Researcher: A methionine lies amid the mostly helical site on our target, a Death-on-curing family protein from Veillonellaceae.

The target sequence is: MIYYIDFEHVLKTHNAVLKESGGAPGTINEDYIKGILDFLQNDDYYPSFTEKLSYLVYSIASNHCFLDGNKRTAIATGMYFLLINDYDIPTISKFIKIMENAVPFAVSGIISREDLTEIIAIILWDLEPFESDKIKYIDKLLAKISK

The starting minibinder is: MKKPIDKIWEKLEEAFEIAKEEGDDEKITEEDVEKFKEKLKKIFDNDDSSEDDEEELFEKGIELILSYFIHRYFKKR

The predicted pose of the binder on its target:
């Protein structure tokens, strides 16, 4: 059973992001955010948690939902989604660390949307110990691209 | 089987220990953790506690953990 975030959780998350990172407050596409959150629940399009998380993060990051902080709000909203679905702190830490590069790269087209989903799958499917090594490799690779 | 609130308490404790090790305990403080623990004990000691009280505390735990990770990874360098 998957527990879903609501619009108020996204707004609170956005406010928290701006408090730390700066930027202008303001929601540009409130109805679009609500549409994303409704469509997120559609198992015909997004049958797995991994696909839902990837969709959520990409959609918020790429669609100018807020005046500022769209990419960071997307990542933080993804963390909220993980937390309410009982993912552990090491997984959430890996998620934010890797998504800081992977999300901008997906939005800019440096990696595909399918690549983003695969990266998220690896983060969530953390089998000890060699899945941890894959996460470190992905992180180093993405950092090299962004130099 | 552990209840969702017990699981979020474990995560809050883990996040607090990380924050303390990193010197970032201004966003997730010992006081916040103790207040959470006190409310959790009231819920388990009081058979009349509502599902709304448990849900509110669960969301507070999420917000504390989220605020810490936003602070740690998203602040300006």
């Amino acid at each position: 059973m998957i527990y879903y975030i609501d619009f108020e959780h996204v707004l609170k998350t956005h406010n928290a992001v701006l408090k730390e990172s700066g930027g202008a407050p303001g929601t540009i596409n409130e109805d679009y955010i609500k549409g994303i959150l409704d469509f997120l629940q559609n198992d015909d399009y997004y049958p797995s948690f991994t696909e839902k998380l990837s969709y959520l993060v990409y959609s918020i990051a790429s669609n100018h939902c807020f005046l500022d902080g769209n990419k960071r709000t997307a990542i933080a909203t993804g963390m909220y989604f993980l937390l309410i679905n009982d993912y552990d702190i090491p997984t959430i830490s890996k998620f934010i660390k890797i998504m800081e590069n992977a999300v901008p790269f997906a939005v800019s087209g440096i990696i595909s949307r399918e690549d983003l989903t695969e990266i998220i799958a690896i983060i969530l499917w953390d089998l000890e110990p060699f899945e941890s090594d894959k996460i470190k490799y992905i992180d180093k690779l993405l950092a090299k691209i962004s130099k | 089987m552990k209840k969702p609130i017990d699981k979020i308490w474990e995560k809050l404790e883990e996040a607090f220990e990380i924050a303390k090790e990193e010197g970032d305990d201004e966003k997730i403080t010992e006081e916040d953790v103790e207040k959470f623990k006190e409310k959790l004990k009231k819920i388990f000691d009081n058979d009349d506690s509502s599902e709304d009280d448990e849900e509110e505390l669960f969301e507070k735990g999420i917000e504390l953990i989220l605020s810490y990770f936003i602070h740690r990874y998203f602040k300006k360098r």

How does it sit?

Modeller: The binder's third helix lies across that methionine, target M79, while its first helix meets target D86 and I89. All structures and binding changes here are computed, and no measurement confirms them.

Researcher: What do Y73->F and F74->T do at the end of the binder's third helix?

Modeller: They are predicted to diminish binding. Y73 hydrogen-bonds to target S93, and F74 rests against target R72, I75 and I96. The design lacks both the hydroxyl and the F74 ring and cannot be placed reliably, so either mutation could be responsible.

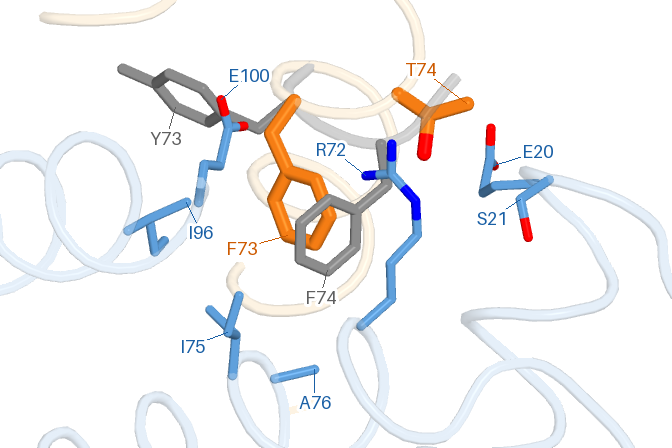
Y73->F and F74->T near target R72, I75 and I96, with old side chains gray, new ones orange and target residues blue. Each close-up shows one of several predicted models, with close polar atoms joined by dashes; the text goes by what most predictions agree on, which may be fewer bonds.

Researcher: And K27->R in a loop, with I70->H in the third helix?

Modeller: Predicted binding is about unchanged. K27's salt bridge to target E20 disappears. I70 covers target A16, V17, E20 and A76, whereas histidine only grazes E20. The binder shifts and reaches target H9, which may compensate.

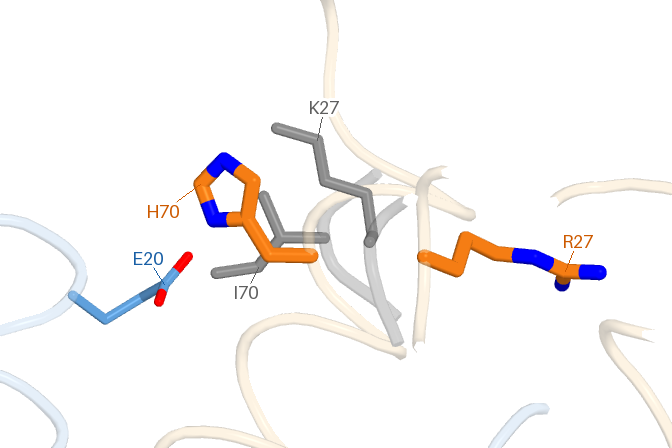
K27->R and I70->H near target E20, with the old binder overlaid on the new pose.

Researcher: What about F74->P and K75->L in the closing loop?

Modeller: This design is less likely to bind, by the model, and its position is uncertain. K75 has no lasting target contact, so I suspect proline, which removes the F74 ring and constrains the backbone.

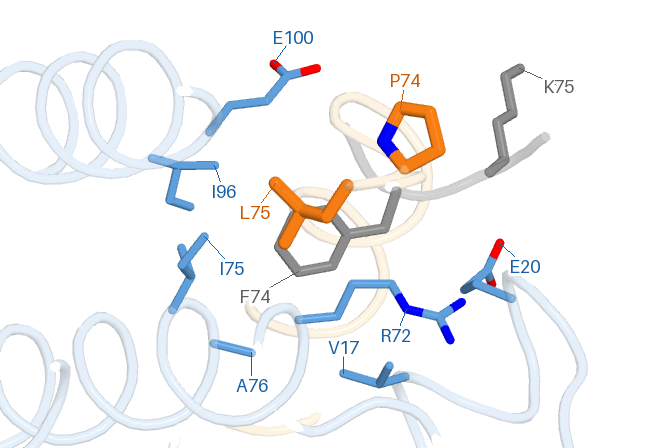
F74->P and K75->L near target R72, I75 and I96.

Researcher: How do I62->Y and Y73->W fare in the third helix?

Modeller: The calculation strongly disfavors them. I62 nestles against target Y80, L83 and I84, and Y73 against target I96. Larger rings may not fit, but no dependable pose emerges to check this.

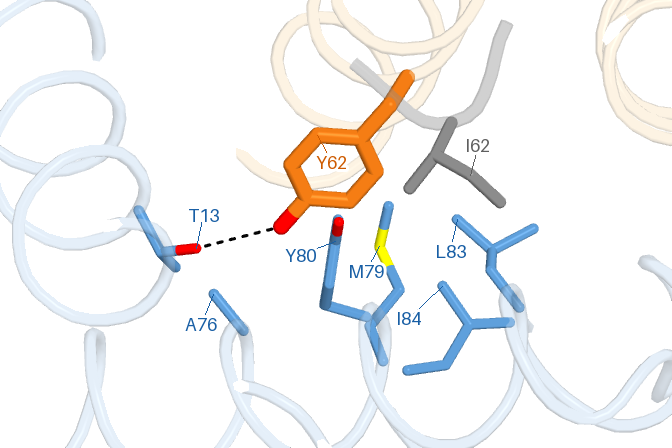
I62->Y near target Y80, L83 and I84.

Researcher: And L66->F, midway along that helix?

Modeller: The calculation has no real preference. Phenylalanine keeps leucine's contacts with target T13 and M79 and adds Y80, but binder F58 leaves target I84. Gains and losses may cancel.

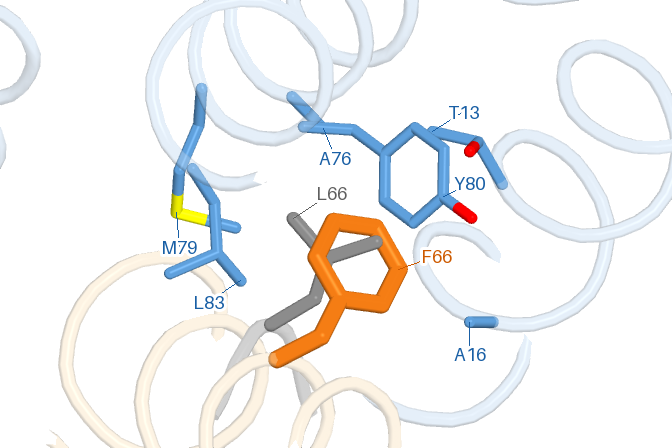
L66->F near target T13, M79 and Y80.

Researcher: What if I62->W accompanies L66->Y?

Modeller: The design is predicted to bind far worse, with no reliable placement. Both original side chains meet the hydrophobic patch around target M79 and Y80, which two bulky neighbors may overcrowd.

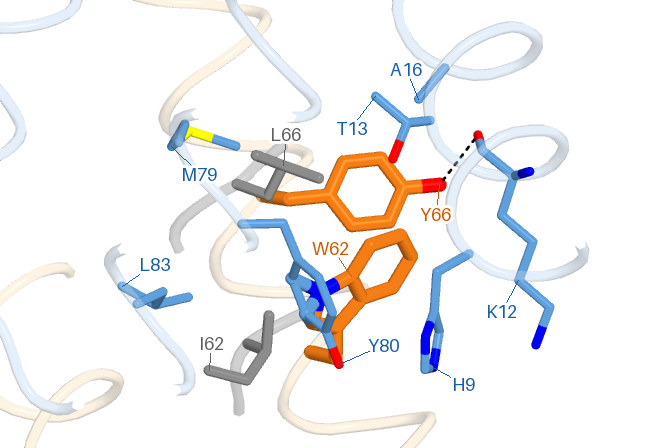
I62->W and L66->Y near target M79, Y80 and L83.

Researcher: What about the binder's own R72->L?

Modeller: It leaves predicted binding much the same. Neither side chain at this third-helix position holds a target contact. Elsewhere, binder E22 gains a salt bridge to target K97 while K27 loses its own to target E20.

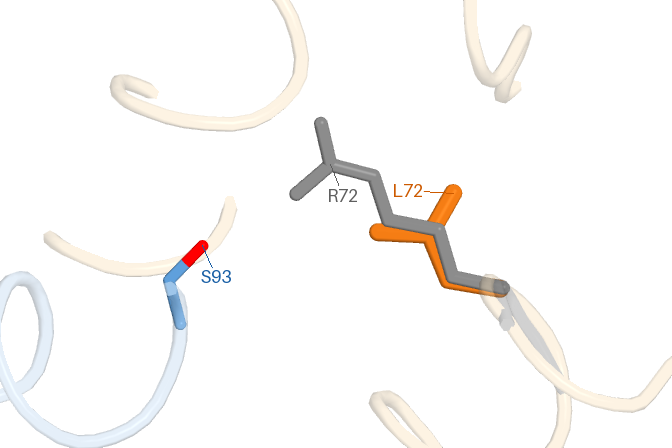
Binder R72->L near target S93.

Researcher: And E14->D in the first helix, with R77->L at the tip?

Modeller: Together they are predicted to boost binding, and this becomes the parent sequence. Position 14 touches target I89 either way. R77 only brushes target E100, whereas L77 lies against target G22 and R72 and forms a backbone hydrogen bond with S21. Leucine may anchor the tail where arginine would face a like charge, though neither mutation is tested alone.

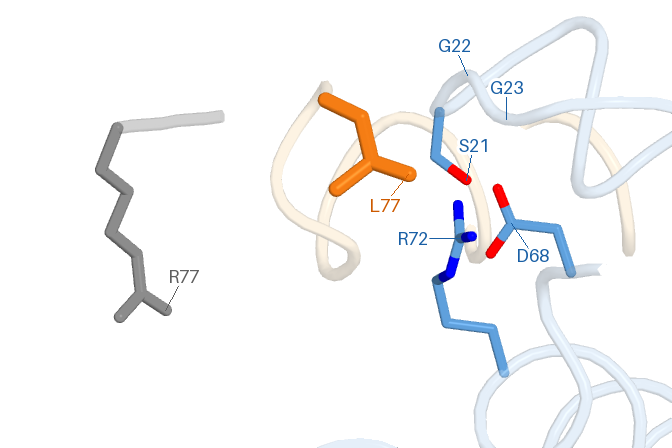
R77->L near target S21, G22 and R72, with the old binder overlaid on the new pose.

Researcher: From that parent sequence, what does I62->L do?

Modeller: It is disfavored by the calculation. Isoleucine here touches target Y80, and leucine adds L83 and I84, so the contacts do not explain the decline.

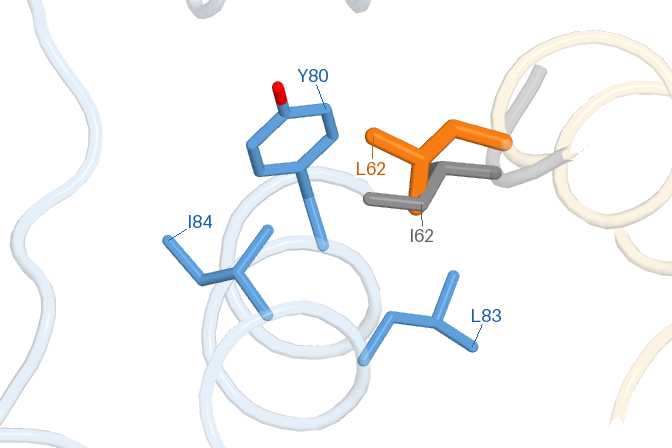
I62->L near target Y80, L83 and I84.

Researcher: And H71->K, late in the third helix?

Modeller: By the model, this design is much more likely to bind, and it becomes the parent sequence. Histidine now makes only glancing contact with target E20, while lysine lies against it. A flexible, positive side chain plausibly suits that acid, although no salt bridge appears.

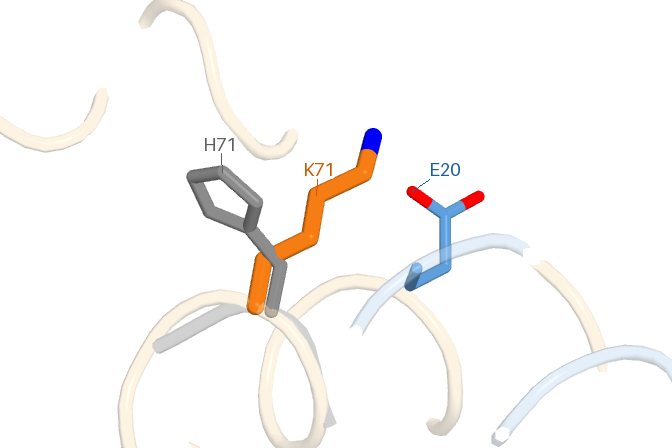
H71->K beside target E20.

Researcher: How does L66->F fare in this background?

Modeller: Here it is predicted to bind worse. The ring adds target T13 to leucine's M79 and Y80, but binder E59 loses its hydrogen bond to target H9, and F58 leaves target I84. The extra bulk may unsettle that stretch of helix.

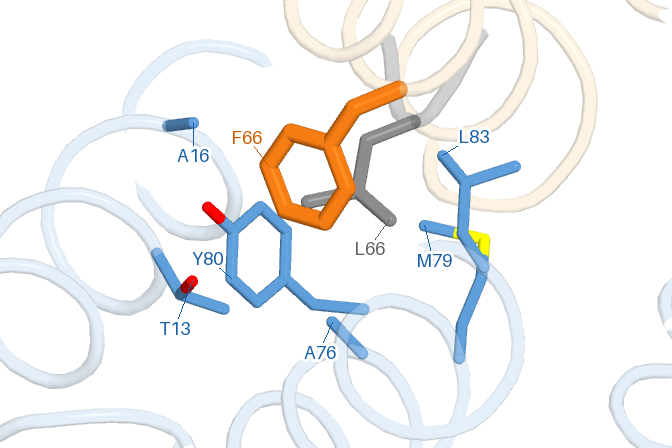
L66->F among target T13, M79 and Y80.

Researcher: What about Y73->F alone?

Modeller: The model finds it about as likely to bind. The hydrogen bond to target S93 goes, but the ring stays against target I96, K97 and E100. The hydroxyl seems dispensable, which points to F74->T in the first design, although the parent sequence differs.

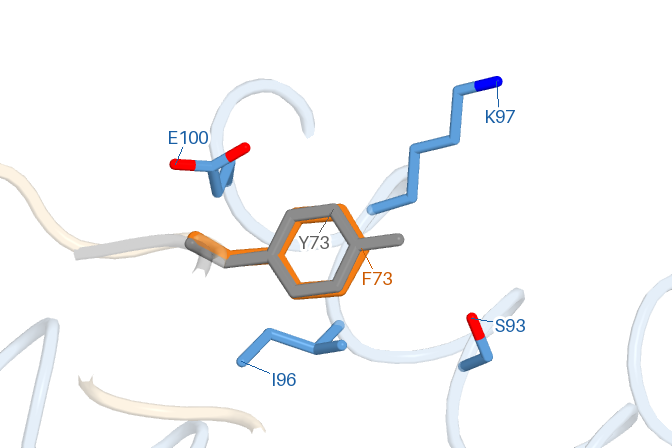
Y73->F near target S93, I96, K97 and E100.

Researcher: And F69->L, one helical turn earlier?

Modeller: That mutation is predicted to diminish binding. Phenylalanine spans target M79, I89, I92, S93 and I96, while leucine reaches only M79 and I92. It probably underfills this largely hydrophobic hollow.

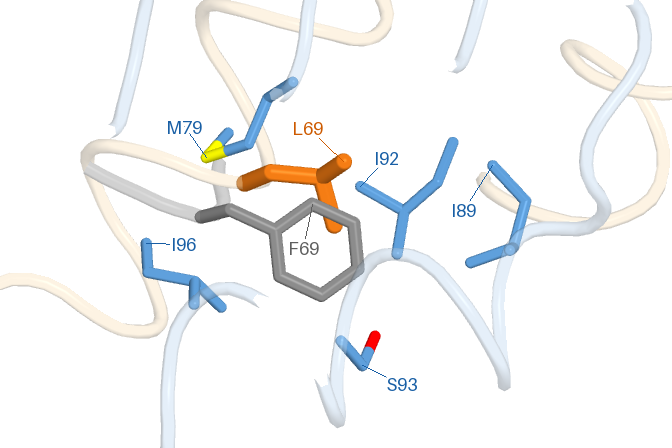
F69->L among target M79, I89, I92, S93 and I96.

Researcher: What happens with E59->F and L66->F, both in the third helix?

Modeller: The design is far less likely to bind, by the model. E59 hydrogen-bonds to target H9 and forms a salt bridge with K12, while F59 finds no lasting partner. F66 adds target T13 and A76, apparently a poor exchange for those polar links.

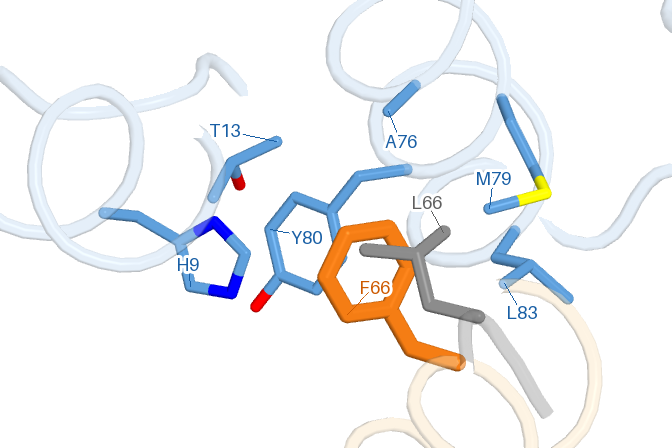
L66->F near target T13, A76, M79 and Y80.

Researcher: And I62->L with L66->F?

Modeller: The calculation disfavors the pair, as it does each separately in the improved backgrounds. L62 trades target Y80 for L83 and I84, and F66 adds T13. Binder E59 again loses target H9, which may outweigh the added packing.

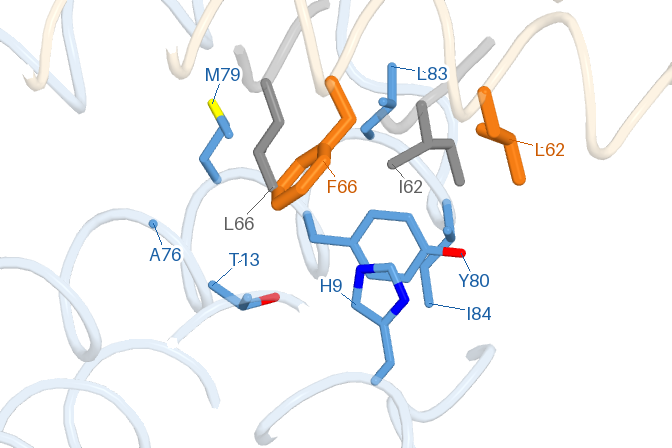
I62->L and L66->F near target H9, Y80, L83 and I84.

Researcher: What does E59->F do by itself?

Modeller: It is predicted to bind worse. The ring touches target H9 and Y80 but cannot replace glutamate's hydrogen bond to H9 or salt bridge to K12. This edge of the site seems to prefer a polar partner.

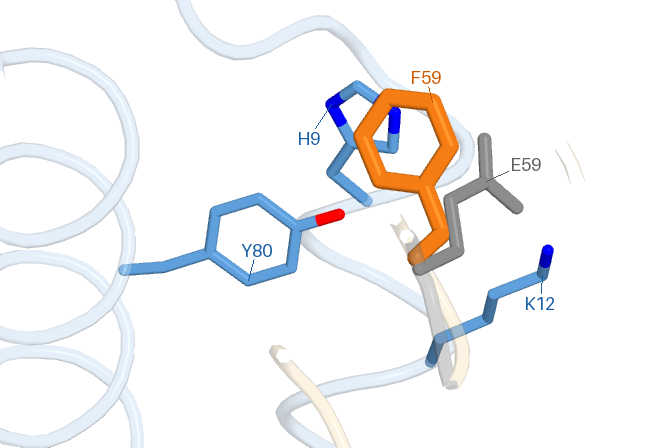
E59->F near target H9, K12 and Y80.

Researcher: And I70->M?

Modeller: Predicted binding hardly moves. Methionine, also hydrophobic, covers the same target A16, V17 and E20 as isoleucine, so the parent sequence stays.

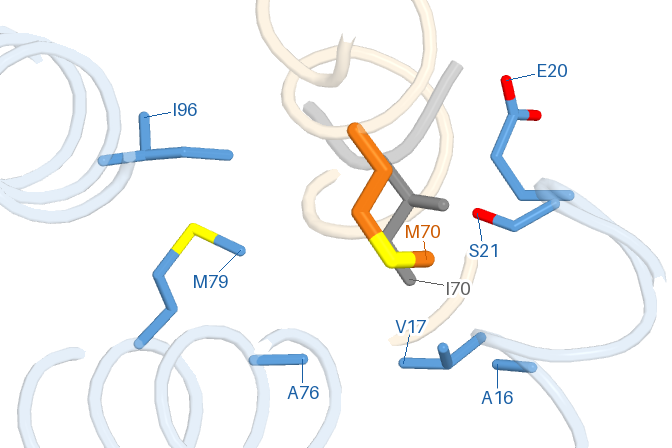
I70->M near target A16, V17 and E20.

Researcher: Which design is best overall?

Modeller: The one carrying E14->D, H71->K and R77->L. It is predicted to bind far better than the start, with a confidently modelled interface.

Its sequence is: MKKPIDKIWEKLEDAFEIAKEEGDDEKITEEDVEKFKEKLKKIFDNDDSSEDDEEELFEKGIELILSYFIKRYFKKL

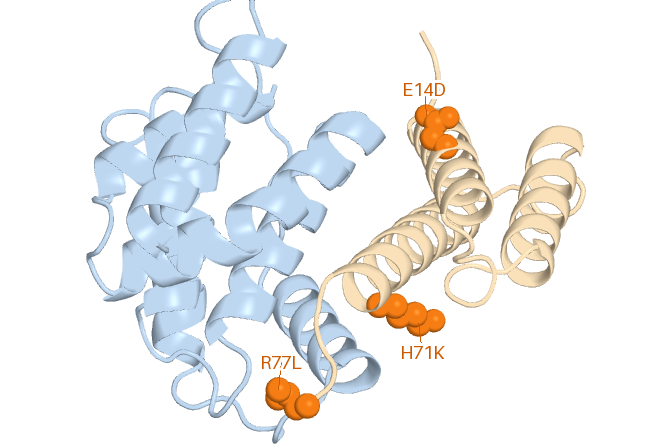
The final complex, with the target pale blue, the binder pale orange and the mutated side chains as orange spheres.

Researcher: So what does this target want from a binder?

Modeller: The predictions favor a hydrophobic helix face with polar edges. In the binder, that means isoleucine at 62 and leucine at 66 over target M79 and Y80, with phenylalanine at 69 and probably 74 near target I96. Position 73 accepts tyrosine or phenylalanine, and 70 isoleucine or methionine.

At the edges, they favor binder E59 facing target H9 and K12, K71 against target E20, and probably L77 by the target's G22 loop. Binder K7 and K11 form salt bridges with target D86, though neither is varied. Avoid large rings at binder positions 62 and 66, shrinking F69 or F74, and trading E59 for a hydrophobic ring, since extra contacts alone do not ensure better predicted binding.